Substitutions in a minibinder against the Acetobacter UPF0102 protein Abor_024_192

The starting design was a 63-residue minibinder that lay strand to strand against its target, the UPF0102 protein Abor_024_192 from Acetobacter. All structures and binding effects described here came from computation, not experiment.

Target sequence: MFFGKNIMQQERIKAQRKVRGARSYQVGIDAEKLAKEELQRTGWTILLERAKTRRGEIDLVAYKGTLLCFFEVKKRKTTGEALACLLPAQQSRLYRAAECLLATHPAWSFEEMRFDLIGFDENNTCIWLEDILRIT

Starting design: MELLSVHVRPGEREPDGRPVLYVELRLRRDGEVIRVNVRIINPTKSAAEIRARIERFFERLAQ

Backbone model:
């Protein structure tokens, strides 16, 4: 196994990741705050935020009535870009992460479960996609 | 994944009075038709512009 070539490349990638990470962190927190406010304004109760599992991360988990919903939160997305979440390659991780959360929260009581996406564009227009995973 | 139809129309305003455009998409995925509902809250673009952008997105995916 040869590592010499990759040392120079790793330093450039590490530097780029560091700058990008700082900007992404700031943008992601703003979007998650907007999403929480939108959910609270519309009668949802937040159960978890930025929930990490061994299978992935869920941005928000909330319920309203008997509906438990797992949310993906996006910032700076057009409606078309938000629809990319419907592509098959992006769905399996969300489902597996939700399975992990359900297993560790058996006290959660619900009659329906759903995955939604909430996005905000540059003008803070809220784009809410319901039922982005067809589990059943 | 294929776009079968898209309809964009005014929806019920949010309780706080913000306007809403409602989008209903029908898609074919793995031989199955699925329906996707989107609410666009406080839109800055017309229904026609939103429909056109969604149609262009799926046209690009088909390539």
């Amino acid at each position: 196994m040869f590592f010499g070539k990759n040392i120079m490349q790793q330093e450039r990638i590490k530097a780029q990741r560091k700058v990008r990470g700082a900007r992404s962190y700031q943008v992601g927190i703003d979007a998650e705050k907007l999403a929480k406010e939108e959910l609270q304004r519309t009668g949802w109760t937040i159960l978890l935020e930025r929930a990490k599992t061994r299978r992935g991360e869920i941005d928000l988990v909330a319920y309203k009535g008997t509906l438990l919903c797992f949310f993906e939160v996006k910032k700076r997305k057009t409606t078309g870009e938000a629809l990319a979440c419907l592509l098959p390659a992006q769905q399996s991780r969300l489902y597996r992460a939700a399975e992990c959360l359900l297993a560790t929260h058996p006290a959660w009581s619900f009659e329906e479960m759903r995955f939604d996406l909430i996005g905000f564009d540059e003008n803070n227009t809220c784009i809410w996609l319901e039922d982005i995973l067809r589990i059943t | 994944m294929e776009l079968l139809s898209v309809h964009v129309r005014p929806g019920e305003r949010e309780p706080d009075g913000r306007p809403v455009l409602y989008v209903e998409l029908r898609l074919r995925r793995d031989g199955e038709v699925i329906r996707v509902n989107v609410r666009i809250i406080n839109p800055t673009k017309s229904a026609a512009e939103i429909r056109a952008r969604i149609e262009r997105f799926f046209e690009r995916l088909a390539q």

The binder's third strand paired with the target through backbone hydrogen bonds from Asn37, Arg39 and Ile41 to target Glu130, Trp128 and Cys126, respectively. Ile54 and Phe57 of the binder's helix rested on a target helix around Leu83. Binder Asp16 and Arg18 formed salt bridges with target Arg41 and Glu38.

1. V38F with F57L left predicted affinity about level, and the starting design remained the working design. Binder Val38 had touched target Leu129, while Phe57 had covered target Gly80, Leu83 and Ala84. The mutant sat differently, with neither new residue in steady contact, so the contacts did not explain the even result.

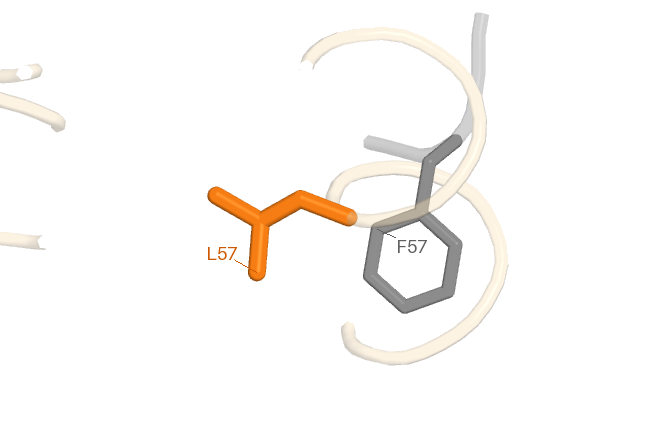
F57L, with the old binder laid onto the new pose and no target residue near enough to draw; close-ups show old side chains in gray, new ones in orange and target residues in blue. Only one of the repeated predictions is pictured each time, with dashes for its possible hydrogen bonds; a bond that most other predictions lack is treated as absent in the text.

2. With R35K and I41E, predicted affinity fell. The binder shifted, and these third-strand positions lost their backbone hydrogen bonds to target Arg134 and Cys126. A carboxylate may have been a poor replacement for the isoleucine that lay against target Cys126, though neither substitution was tested alone.

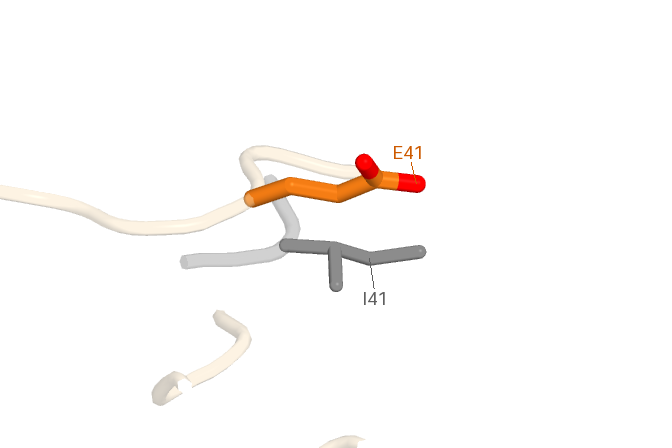
I41E, with the old binder overlaid on the new pose.

3. M1W and I34E were expected to reduce affinity. Binder Met1 had leaned on target Leu86, whereas the bulkier tryptophan only grazed target Leu86, Leu87 and Pro88. Strand position 34 stayed marginal. Binder Arg29 and Val36 also lost contacts with target Leu86, and binder Arg35 with target Arg134, suggesting a wider disturbance.

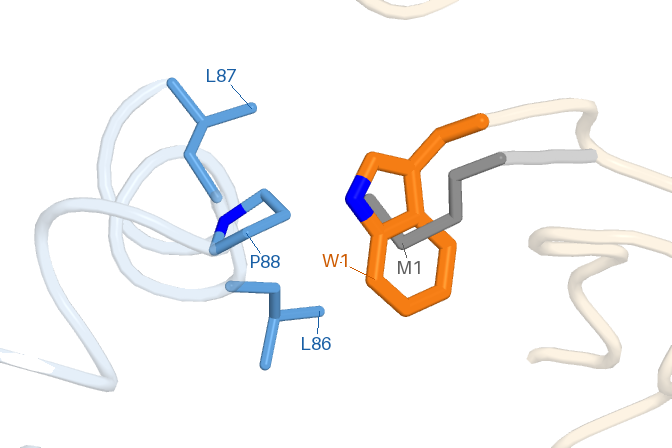
M1W beside target Leu86, Leu87 and Pro88.

4. V38W with I40L made predicted affinity fall sharply. On the binder's third strand, Val38 had rested against target Leu129, and Ile40 had only brushed the target. The mutant could not be placed reliably, leaving its contacts unknown; the large indole may have lacked room.

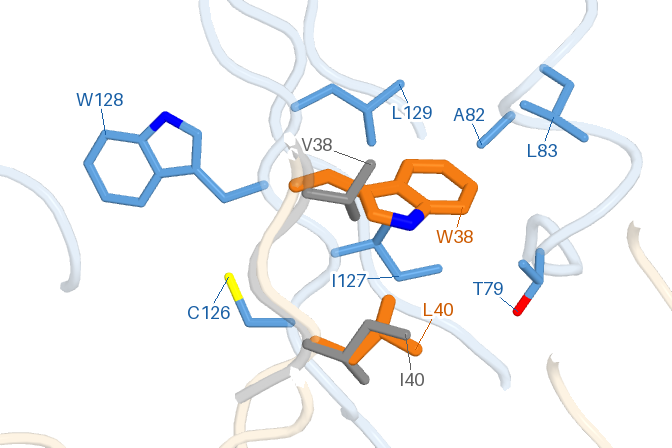
V38W and I40L with target residues including Leu83, Cys126, Ile127 and Leu129.

5. For R39P with I41L, predicted affinity fell. Binder Arg39 had made a backbone bond and side-chain contact with target Trp128, plus a salt bridge to target Glu130. These vanished in a new pose, as did the hold of binder position 41 on target Cys126. Proline lacks an amide hydrogen and probably disrupted strand pairing.

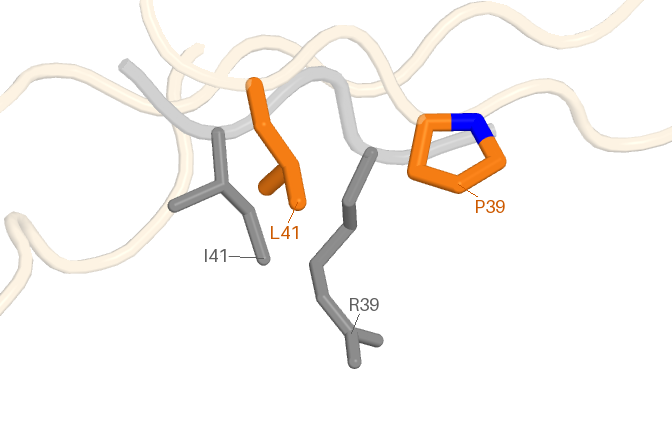
R39P and I41L, with the old binder superimposed on the new pose.

6. R39A and I41K were likewise expected to reduce affinity. The binder moved, and the two positions parted from target Trp128, Glu130 and Cys126. Both new residues can form normal backbone bonds, so lost side-chain packing or the charge at binder position 41 may have been responsible.

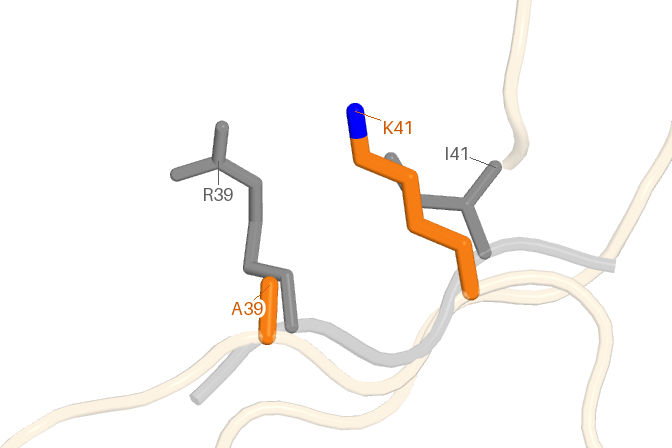
R39A and I41K, with the old binder laid over the new pose.

7. After R29E and V36S, predicted affinity fell. Arg29, on the binder's second strand, had hydrogen-bonded to target Gln91 and the backbone of target Leu86. Glutamate, whose charged side chain cannot donate such bonds, merely skimmed target Pro88. Binder position 36 traded nonpolar contact with target Leu86 for a hydrogen bond to target Arg134, apparently too little compensation.

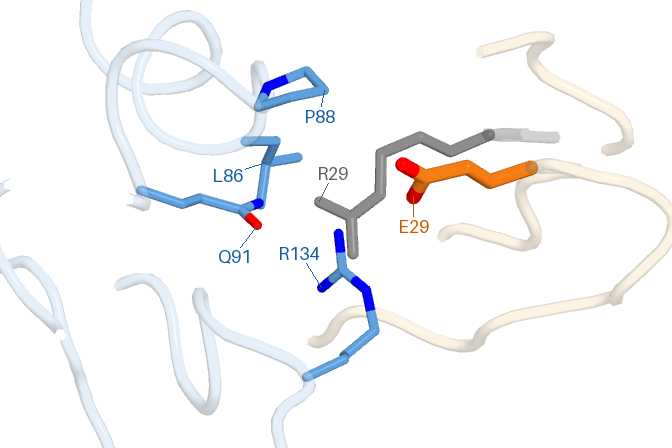
R29E with target Leu86, Pro88, Gln91 and Arg134.

8. The V38I and F57L mutant was expected to reduce affinity. In an altered pose, both positions lost their contacts, with target Leu129 and the patch around target Leu83. Only isoleucine in place of phenylalanine at binder position 38 distinguished this from mutant 1, and the contacts did not reveal why it fared worse.

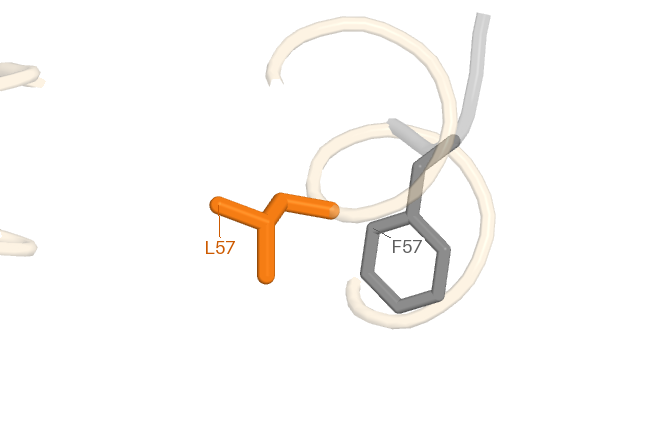
F57L, with the old binder aligned to the new pose.

9. R29G with R39D brought a steep fall in predicted affinity. The binder relocated, losing the bonds from Arg29 to target Leu86 and Gln91, and from binder Arg39 to target Trp128 and Glu130. Glycine may have loosened the second strand, and aspartate may have been repelled by target Glu130.

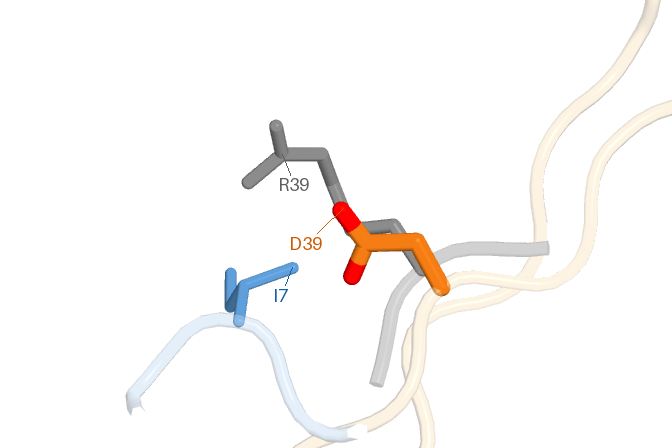
R39D near target Ile7, with the old binder overlaid on the new pose.

10. I41R and F57I together lowered predicted affinity. The pose changed, separating binder position 41 from target Cys126 and binder position 57 from the target helix. Every mutant with a charge at position 41 had fared worse, suggesting a nonpolar preference, although each carried a second substitution.

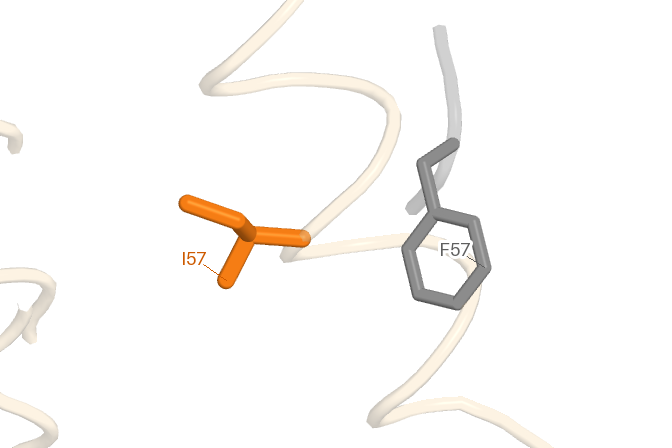
F57I, with the old binder superimposed on the new pose.

11. With P15E and D16A, predicted affinity rose, and this mutant became the working design. The binder loop gave up the salt bridge from Asp16 to target Arg41, and Glu15 came near the like-charged target Glu38, where proline had made no steady contact. Neither change explained the gain. Elsewhere, binder Thr44 left target Asn123, while binder Val38 gained contact with target Ile127, which may have helped.

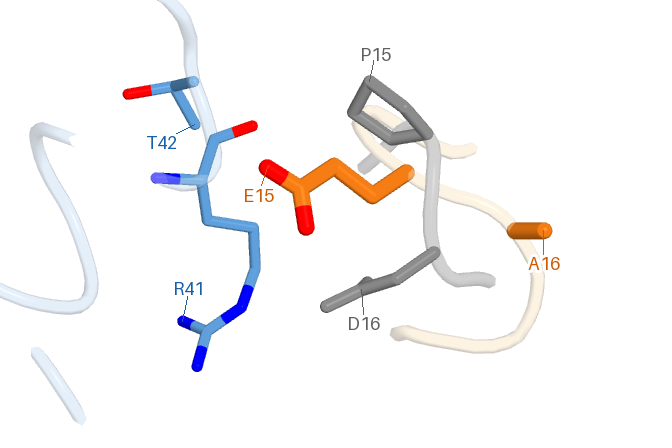
D16A and P15E with target Arg41 and Thr42.

12. V38I and F57L, now made in the new working design, again lowered predicted affinity. As the binder moved, position 38 left target Ile127 and Leu129, and position 57 left target Gly80, Leu83 and Ala84. Compact valine and a broad aromatic ring plausibly fitted these surfaces better as a pair.

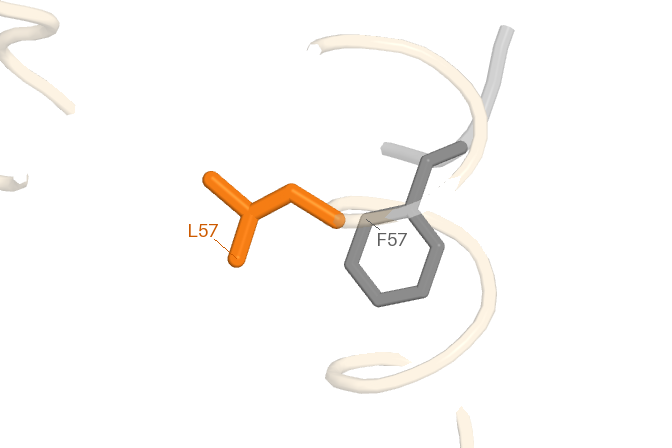
F57L, with the old binder laid over the new pose.

13. R18L with I41S was expected to reduce affinity. Binder Arg18 had bridged to target Glu38 from the second strand; leucine instead lay against target Arg41. Binder Ser41 kept the backbone bond to target Cys126 but lost the packing, perhaps being too small. Binder Val38 also left target Ile127, while binder Thr44 regained target Asn123.

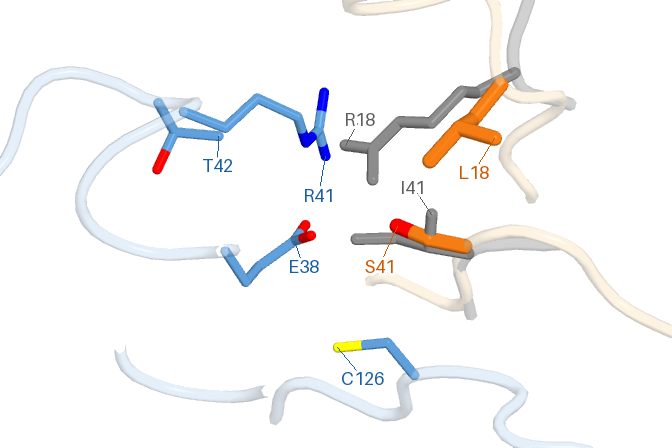
I41S and R18L among target Glu38, Arg41, Thr42 and Cys126.

14. Following E14D and L25M, predicted affinity fell. Binder loop position 14, previously without a steady partner, now put a negative charge near target Glu38. Binder Met25 met target Leu83 more fully than leucine had. Repulsion, along with lost contacts from binder Ile34 and Val38 to target Arg134 and Ile127, may have outweighed that packing.

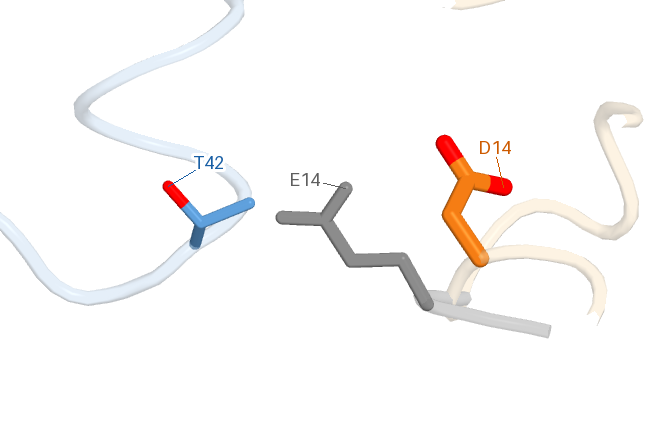
E14D beside target Thr42.

15. E15D and R39L were expected to enhance affinity, and both entered the working design. Binder Asp15 rested against target Arg41, whereas glutamate had sat near target Glu38. Binder Leu39 kept the backbone bond to target Trp128 but not the packing, and touched target Glu130 without a salt bridge. Binder Arg13 gained a salt bridge to target Glu38 and contact with target Thr42, binder Ile41 also reached that glutamate, and binder Arg35 lost its bond to target Arg134. Better charge matching around the loop was a plausible cause, though neither substitution was isolated.

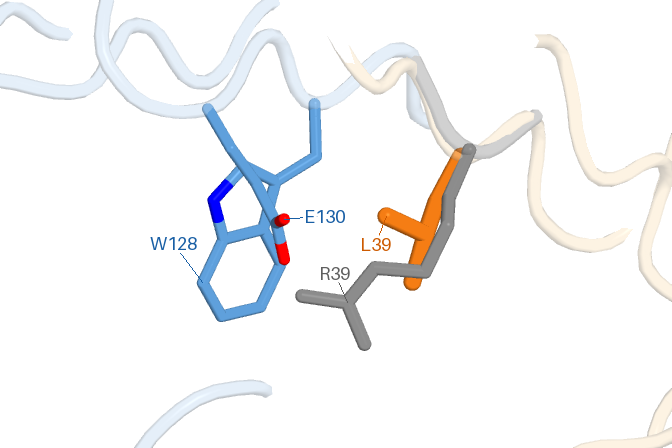
R39L with target Trp128 and Glu130.

16. With I34F and L39K, predicted affinity fell. Binder position 34 still only grazed target Arg134. Binder Lys39 retained the backbone bond but shifted its packing from target Glu130 to Trp128, forming no salt bridge. Binder Arg13 lost its hold on target Glu38 and Thr42, which may account for the decline.

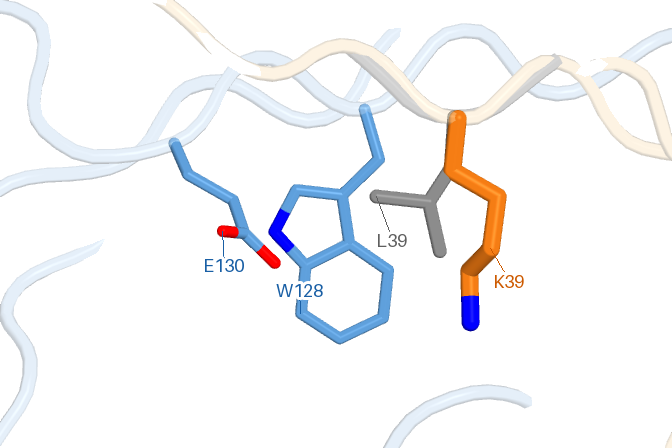
L39K with target Trp128 and Glu130.

17. N37R and T44R left predicted affinity essentially unchanged and were not kept. Binder Arg37 preserved asparagine's backbone bond and packing with target Glu130 and added a salt bridge. Binder Arg44 settled against target Asn123, which threonine had only brushed, and binder Arg29 bonded to the backbone of target Ile135. The cost of ordering and desolvating long side chains may have offset these additions.

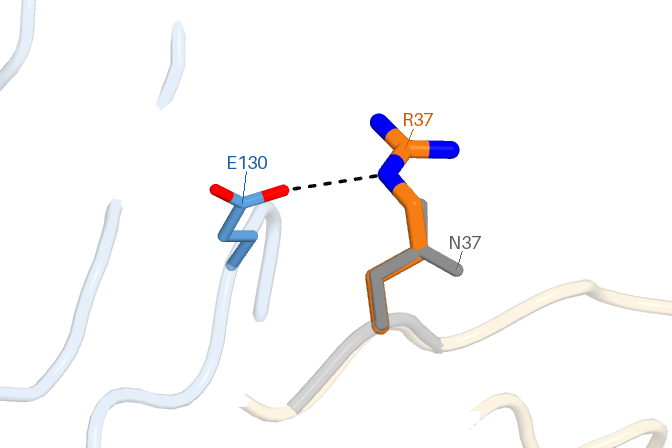
N37R beside target Glu130.

The best design was mutant 15, which carried P15D, D16A and R39L relative to the start. Its predicted affinity was far higher than the starting design's, and its interface was modelled with confidence.

Final design: MELLSVHVRPGEREDAGRPVLYVELRLRRDGEVIRVNVLIINPTKSAAEIRARIERFFERLAQ

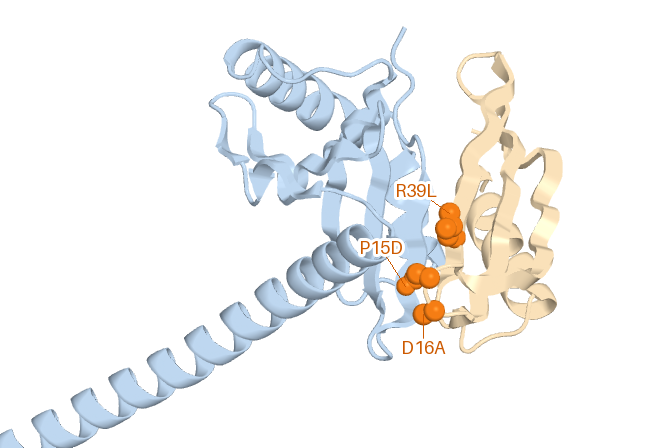
The final complex, with the target pale blue, the binder pale orange and the side chains changed by P15D, D16A and R39L as orange spheres.

The predictions favored a binder strand paired with target Cys126, Trp128 and Glu130 through binder positions 41, 39 and 37. Moderately sized nonpolar side chains suited this strand: Ile41, Leu39, Val38 against target Ile127 and Leu129, and binder Val36 against target Leu86. Binder position 37 accepted asparagine or arginine. On the binder's helix, Ile54 and aromatic Phe57 covered the surface around target Leu83. Positive binder Arg13 and Arg18 met target Glu38, with binder Asp15 beside target Arg41. Because substitutions came in pairs, individual preferences remained inferences, but the predictions disfavored mutants with a charge or serine at binder position 41, tryptophan or isoleucine at 38, proline or aspartate at 39, or arginine removed from 18 or 29.